Q: The target is the molybdopterin synthase sulfur carrier subunit from Bacteroidota.

Target sequence: MPTLIIPTPLRKFTDSQGTFSAPADTVKSLLASLAEAHPGLKPHLFEDSGALRSFIRVYVGDEDIHALQGEDTPLDGRDDVSIIPAIAGGVGRSIL

Starting nanobody, numbered sequentially along the chain: EVQLVESGGGLVQAGGSLRLSCVASGITIEGDLMAWYRQPPGNERDWVATISDERTNYADSVKGRFTVSRDNAKNTLYLQMNSLEPEDTATYYCWDRKTKIWGQGTLVTVSS

The two are predicted to dock like this:
């Protein structure tokens, strides 16, 4: 199962868990499984339309999914997927 | 030079079958995560199926009808498409995740 790495500011919505693993074939399905398991995350990750919020970056390994196939990026069971919120302060915002 | 070349597309009646091929050159596909995507007319490209050394995965819309496979000795990726429906009409592309290279596409048209 691919492993999703939960950023520290969001762990209050995942029972303090730093990782989440689920059967998933794409980034989209992994994020959907996370939101289903931890519904409190939904408004912090997704807009009402279902689209990923613009300040959320997602990586498969060290590659931003924008350099791959976005949410349709296919996953292997050995993949680590990271959610990186925008940096707080100056030009960015935290998603606390 | 890395190149992926799809073939096997064509016109087929609903309920029919096709097998697509994707021949790779300039890389060895063994060990890579590779995928099939399709682009229906006037729409964005959608994920169809994935193959890696570990597993295969399918979009819900094609599960049970499509099978992805590869022959490492021929450096070729395949997509067997059965029970084809008009909604499967699209240009089909193969993609290699390691190199990020696309093939040129092969058109599949399913008529009712």
């Amino acid at each position: 199962m691919p492993t999703l790495i939960i950023p520290t500011p969001l762990r209050k919505f995942t029972d303090s868990q730093g990782t989440f693993s689920a059967p998933a074939d794409t980034v989209k399905s992994l994020l959907a499984s996370l939101a289903e398991a931890h519904p409190g995350l939904k408004p912090h990750l997704f807009e009402d339309s279902g689209a990923l919020r613009s300040f959320i970056r997602v990586y498969v390994g060290d590659e931003d999914i924008h350099a791959l196939q976005g949410e349709d990026t296919p996953l292997d069971g050995r993949d680590d997927v990271s959610i990186i919120p925008a940096i707080a302060g100056g030009v960015g915002r935290s998603i606390l | 030079e890395v190149q992926l070349v799809e073939s096997g597309g064509g016109l087929v009646q609903a309920g029919g079958s096709l097998r697509l091929s994707c021949v790779a050159s300039g890389i060895t596909i063994e060990g890579d995560l590779m995928a099939w995507y399709r682009q229906p007319p006037g729409n964005e490209r959608d994920w169809v199926a994935t193959i890696s050394d570990e597993r295969t995965n399918y979009a819900d819309s094609v599960k049970g009808r499509f099978t992805v496979s590869r022959d490492n000795a021929k450096n070729t990726l395949y997509l067997q498409m059965n029970s084809l429906e008009p909604e499967d009409t699209a240009t089909y592309y193969c993609w290699d995740r390691k190199t990020k290279i696309w093939g040129q596409g092969t058109l599949v048209t399913v008529s009712s």

A: All structures and binding effects here are computed predictions, not measurements.

Q: What does L33H do in the nanobody's CDR1?

A: It underperforms badly in silico. The leucine rests against the target's loop residues P74, L75 and D76, while the histidine variant has no reliable pose. A polar ring probably suits this spot less well than a greasy side chain.

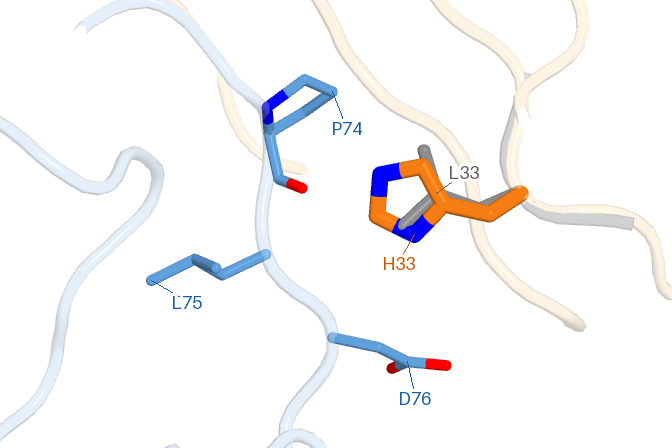
L33H on the earlier design's pose by target P74, L75 and D76, with the old side chain gray, the new one orange and target residues blue. The close-ups each come from a single predicted structure, whose polar contacts are dashed; a bond that most other predictions lack is treated as absent in the text.

Q: And E54L, in CDR2?

A: The modelled interface is about as good as before. The glutamate lies against target D76, a like charge, and hydrogen-bonds to the G77 backbone. Leucine touches D76, G77 and R78 without that repulsion, but the bond goes, as does one from binder R55 to the target's L75 backbone. Gains and losses may cancel.

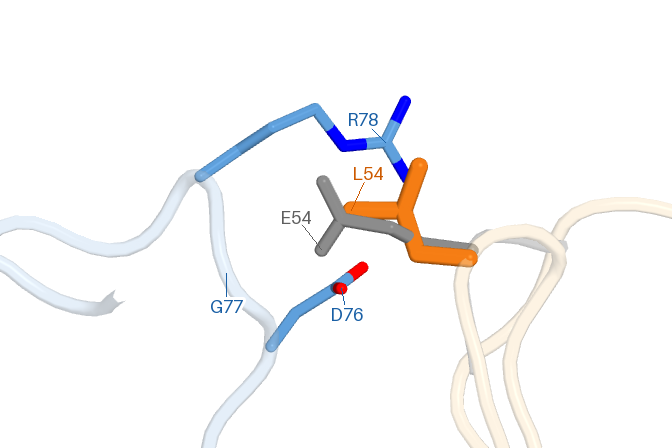
E54L beside target D76, G77 and R78.

Q: How does K100L fare in CDR3?

A: It is expected to reduce affinity sharply. The lysine forms a salt bridge with target E63 and leans on L68. Leucine cannot pair with an acid, which may be why no convincing complex emerges.

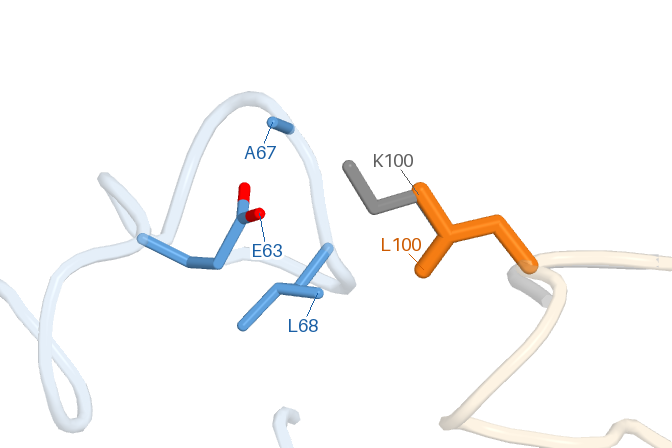
K100L on the earlier design's pose, with target E63, A67 and L68.

Q: What about Y58R, in CDR2?

A: Predicted affinity is essentially unchanged. Tyrosine and arginine both only graze target D25. Binder E54 gains a salt bridge with target R78, and binder N57 a hydrogen bond to D25, but to no net benefit, so the starting design remains the current lead.

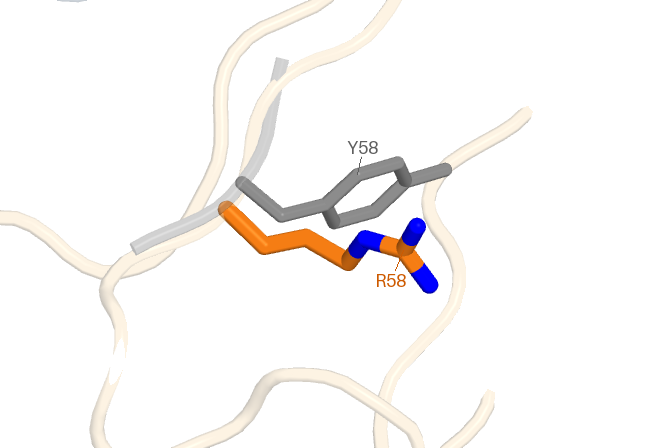
Y58R, with no target residue close enough to draw.

Q: What happens next door with N57R?

A: It performs on a par with the current lead in silico. Arginine keeps the asparagine's contact with target D25 and adds a salt bridge to it, while binder W47 loses touch with target D72. An extra charge pair does not guarantee a gain.

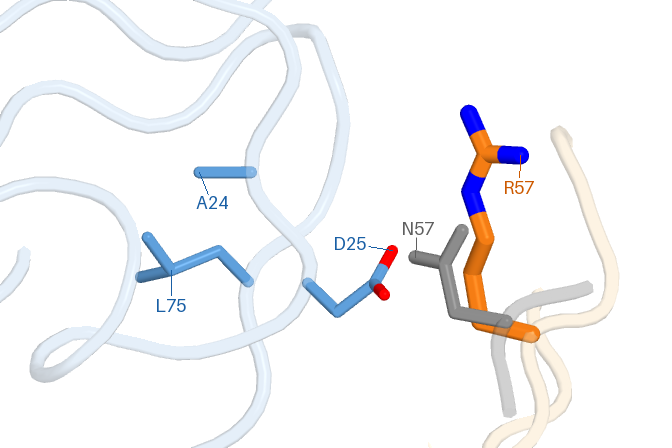
N57R near target A24, D25 and L75.

Q: What is the effect of R97T, in CDR3?

A: The modelled interface deteriorates severely. The arginine hydrogen-bonds to the backbone of target P74 and forms a salt bridge with D79. Threonine is short and neutral, presumably unable to replace these links, and the variant's placement becomes uncertain.

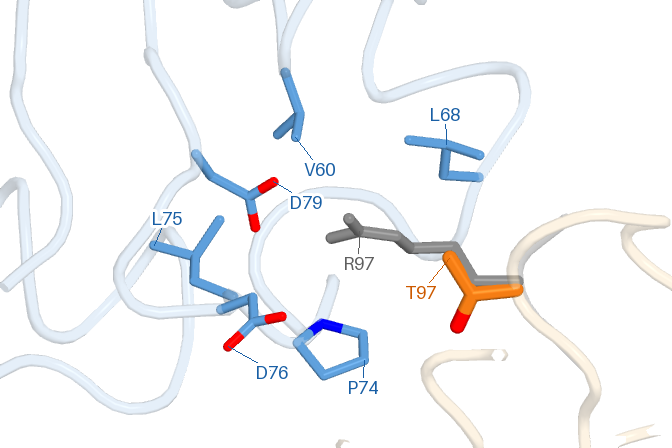
R97T on the earlier design's pose, with target residues including P74 and D79.

Q: And R97G?

A: A large loss of affinity is expected, again without a dependable pose. Glycine leaves no side chain to reach target D79, and it may also loosen the CDR3 loop.

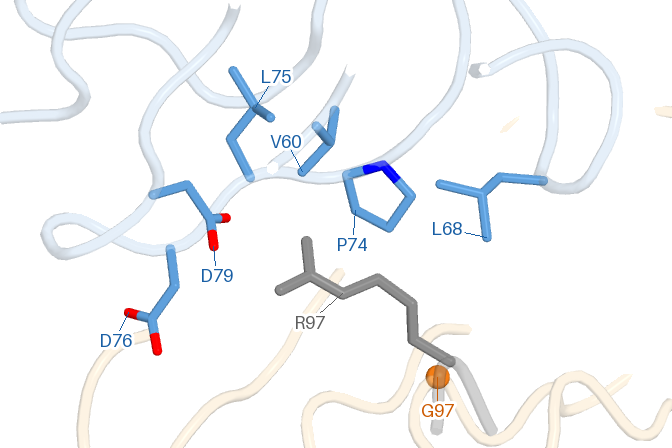
R97G on the earlier design's pose, near target L68, P74 and D79.

Q: Back in CDR1, what does L33V do?

A: This variant underperforms in silico and cannot be placed with confidence. Valine is hydrophobic but shorter than leucine, so it may fall short of target P74, L75 and D76. Taken with the histidine result, this suggests that both shape and nonpolar character matter.

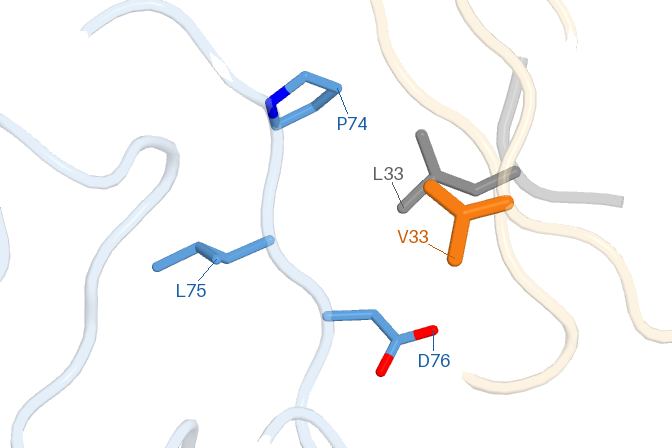
L33V next to target P74, L75 and D76.

Q: How does R97F turn out?

A: It underperforms by a wide margin in silico, with no trustworthy binding arrangement. Phenylalanine supplies bulk, but its side chain can neither hydrogen-bond to the target's P74 backbone nor balance the charge on D79.

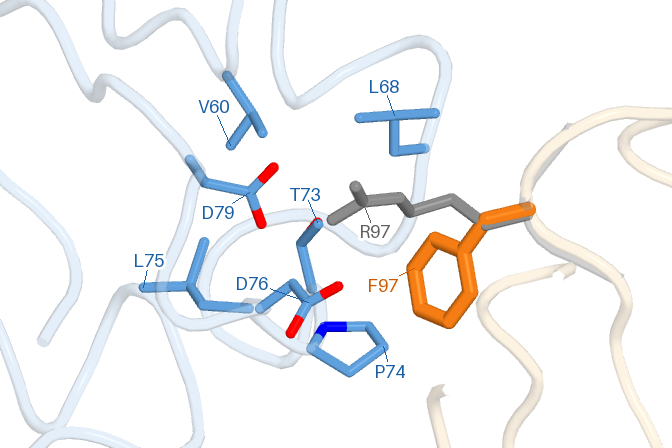
R97F on the earlier design's pose, among target residues including L68, P74 and D79.

Q: And R97Y?

A: The modelled interface deteriorates greatly here too, and the pose is unresolved. Tyrosine offers a hydrogen-bonding hydroxyl but no charge. Small and aromatic replacements alike fare poorly, so the likely requirement is arginine's long, positive side chain reaching target D79.

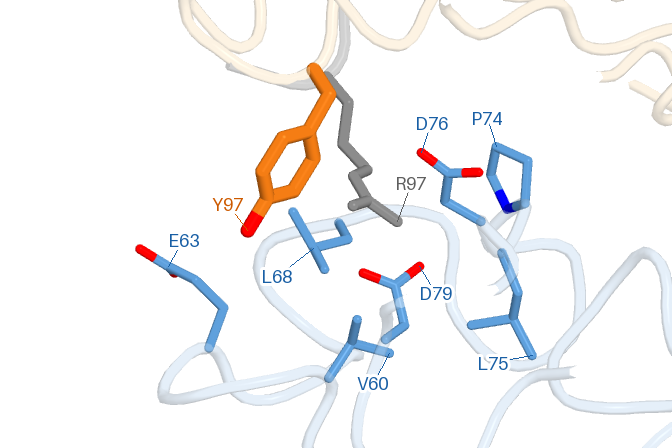
R97Y on the earlier design's pose, with target residues including E63, P74 and D79.

Q: What comes of W95F, also in CDR3?

A: It is expected to reduce affinity substantially. The tryptophan spans L68 and Q69 on the target's helix and P74 in its loop. Phenylalanine's smaller ring probably cannot cover that whole patch, and the prediction does not settle on a pose.

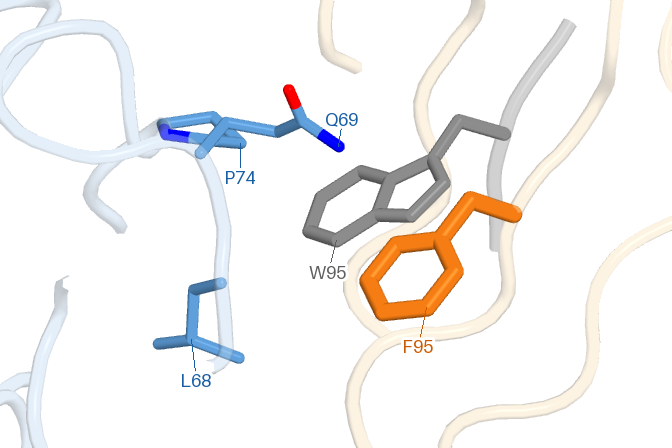
W95F facing target L68, Q69 and P74.

Q: What about T50V, in CDR2?

A: The modelled interface deteriorates, and the binder's position becomes doubtful. The threonine sits against target P74. Valine is nearly the same shape with a methyl in place of the hydroxyl, so the hydroxyl may matter, though the contacts do not show how.

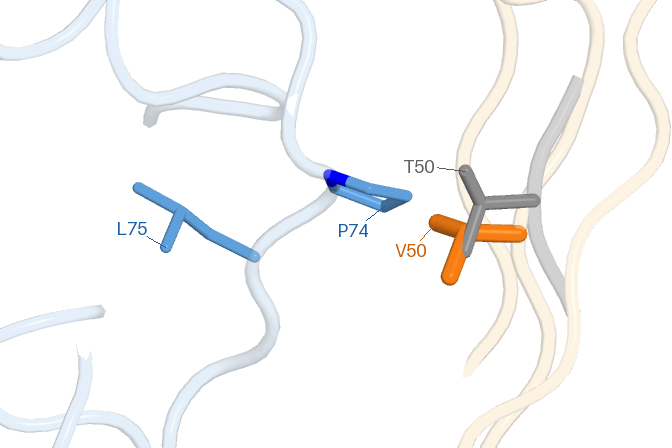
T50V by target P74 and L75.

Q: How does R55E, also in CDR2, compare?

A: It outperforms the starting design in silico and becomes the current lead. The arginine hydrogen-bonds to the target backbone at A24 and L75, whereas glutamate lies against D76 instead. Neighbouring binder E54 gives up its bond to the G77 backbone, escapes the like charge of D76, and settles against target R78 in a salt bridge. The benefit may come from this rearrangement, since an acid beside D76 is hardly attractive in itself.

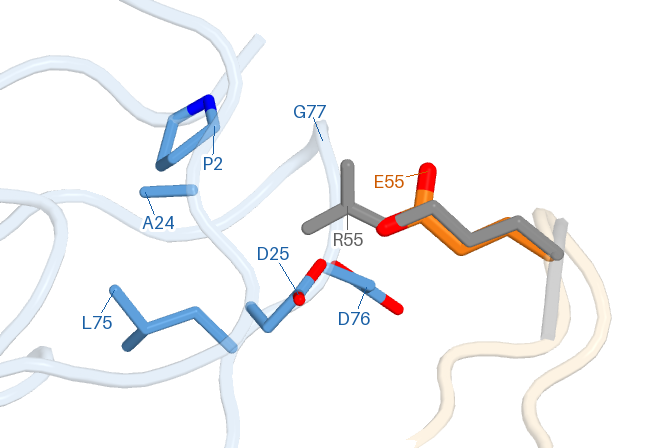
R55E with target residues including A24, L75, D76 and G77.

Q: With R55E in place, what does T50L do?

A: Affinity is expected to drop steeply, and no credible pose is found. Leucine, like valine, lacks the threonine's hydroxyl, and its extra bulk may also crowd target P74. Making this contact more hydrophobic helps in neither variant.

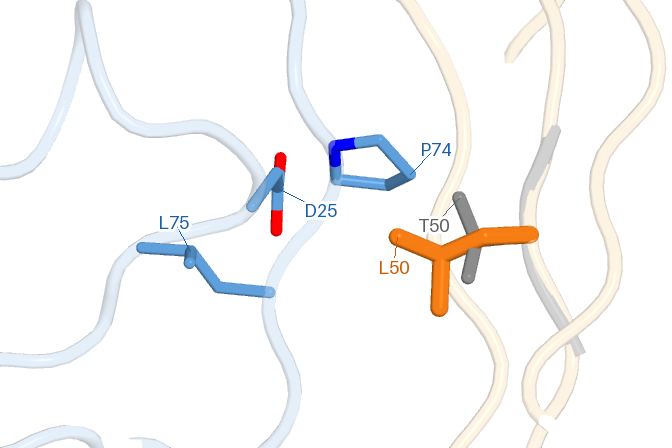
T50L on the earlier design's pose, near target D25, P74 and L75.

Q: And E54K?

A: The variant falls far behind the current lead in silico and has no well-defined pose. In the lead, the glutamate touches target D76 and pairs with R78. Lysine would put a positive charge by that arginine. Since neutral leucine was tolerated in the starting design, repulsion is a likelier cause than simply losing the acid.

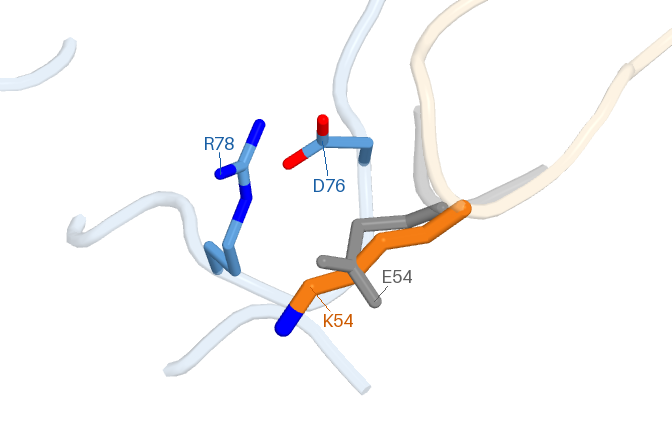
E54K on the earlier design's pose, with target D76 and R78.

Q: What does S52R do in CDR2?

A: The modelled interface improves, making S52R/R55E the current lead. The serine touches and hydrogen-bonds to target D76. Arginine forms salt bridges with both D76 and D79, which plausibly outweighs lying against the like-charged R78.

Target R78 also switches its salt bridge from binder E54 to binder D53. In the framework, W47 gains a backbone hydrogen bond to target D72 and contact with P74, while D46 is no longer close to the like charge of D72.

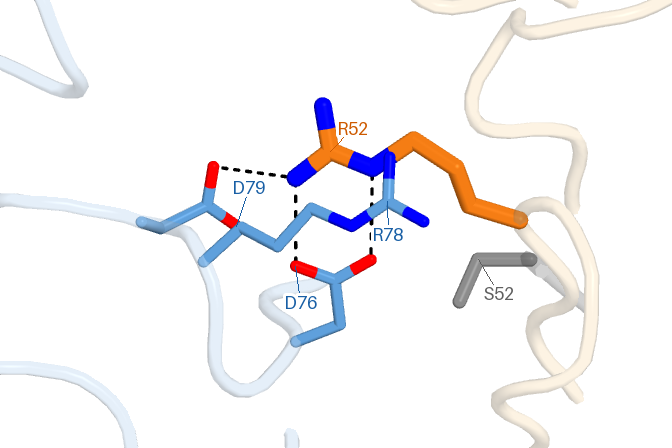
S52R with target D76, R78 and D79.

Q: What happens with N57H on that background?

A: It is expected to enhance affinity and is carried forward. In the S52R/R55E design, the asparagine touches target D25 and hydrogen-bonds to the L75 backbone. Histidine bonds to D25 instead and rests against both D25 and D76, although binder W47 loses its new links to D72 and P74. Arginine's salt bridge to D25 brought no gain earlier, so the ring's fit may count for more than charge, though the backgrounds differ.

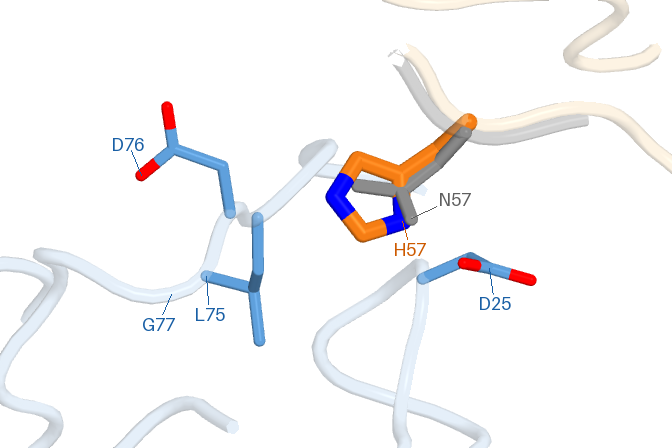
N57H among target D25, L75, D76 and G77.

Q: And E54T?

A: The modelled interface neither improves nor deteriorates appreciably, so the current lead stays. Neither glutamate nor threonine makes a lasting target contact here. With binder D53 now partnering target R78, position 54 appears to have little to do.

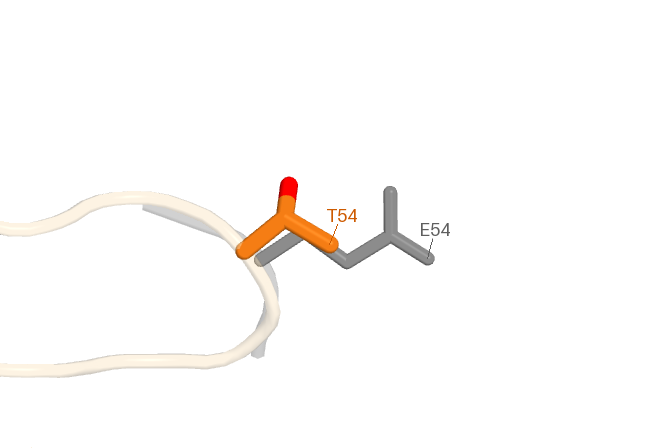
E54T, with no target residue near enough to be shown.

Q: Which design is best overall?

A: S52R/R55E/N57H, which far outperforms the starting nanobody in silico, with a moderately confident predicted interface.

Final sequence: EVQLVESGGGLVQAGGSLRLSCVASGITIEGDLMAWYRQPPGNERDWVATIRDEETHYADSVKGRFTVSRDNAKNTLYLQMNSLEPEDTATYYCWDRKTKIWGQGTLVTVSS

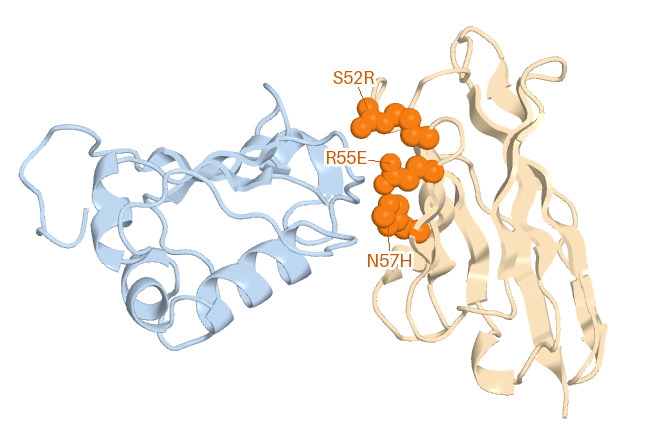
The final complex, with the target pale blue, the binder pale orange and the side chains that differ from the start as orange spheres.

Q: What does this target want from a binder?

A: The predictions favor a close fit around the target's P74 and neighbouring helix, with positive charges reaching its acids. On the binder, that means leucine at 33 and threonine at 50 against P74, and tryptophan at 95 spanning L68, Q69 and P74. Framework residues Y37, W47 and W102 add contacts, though none was varied.

For charge pairing, they favor the binder's R97 toward target D79, K100 toward E63, and R52 toward D76 and D79, with binder D53 answering the target's R78. Histidine at binder position 57 suits target D25 and D76. Glutamate is preferred to arginine at 55, perhaps indirectly, since it sits near the like charge of D76.

Binder positions 54 and 58 look more forgiving, but lysine at 54 is disfavored when that position faces target R78. The predictions also argue against removing the positive charge at 97 or 100, shrinking the side chain at 33 or 95, putting a polar ring at 33, and replacing T50 with a purely hydrophobic residue.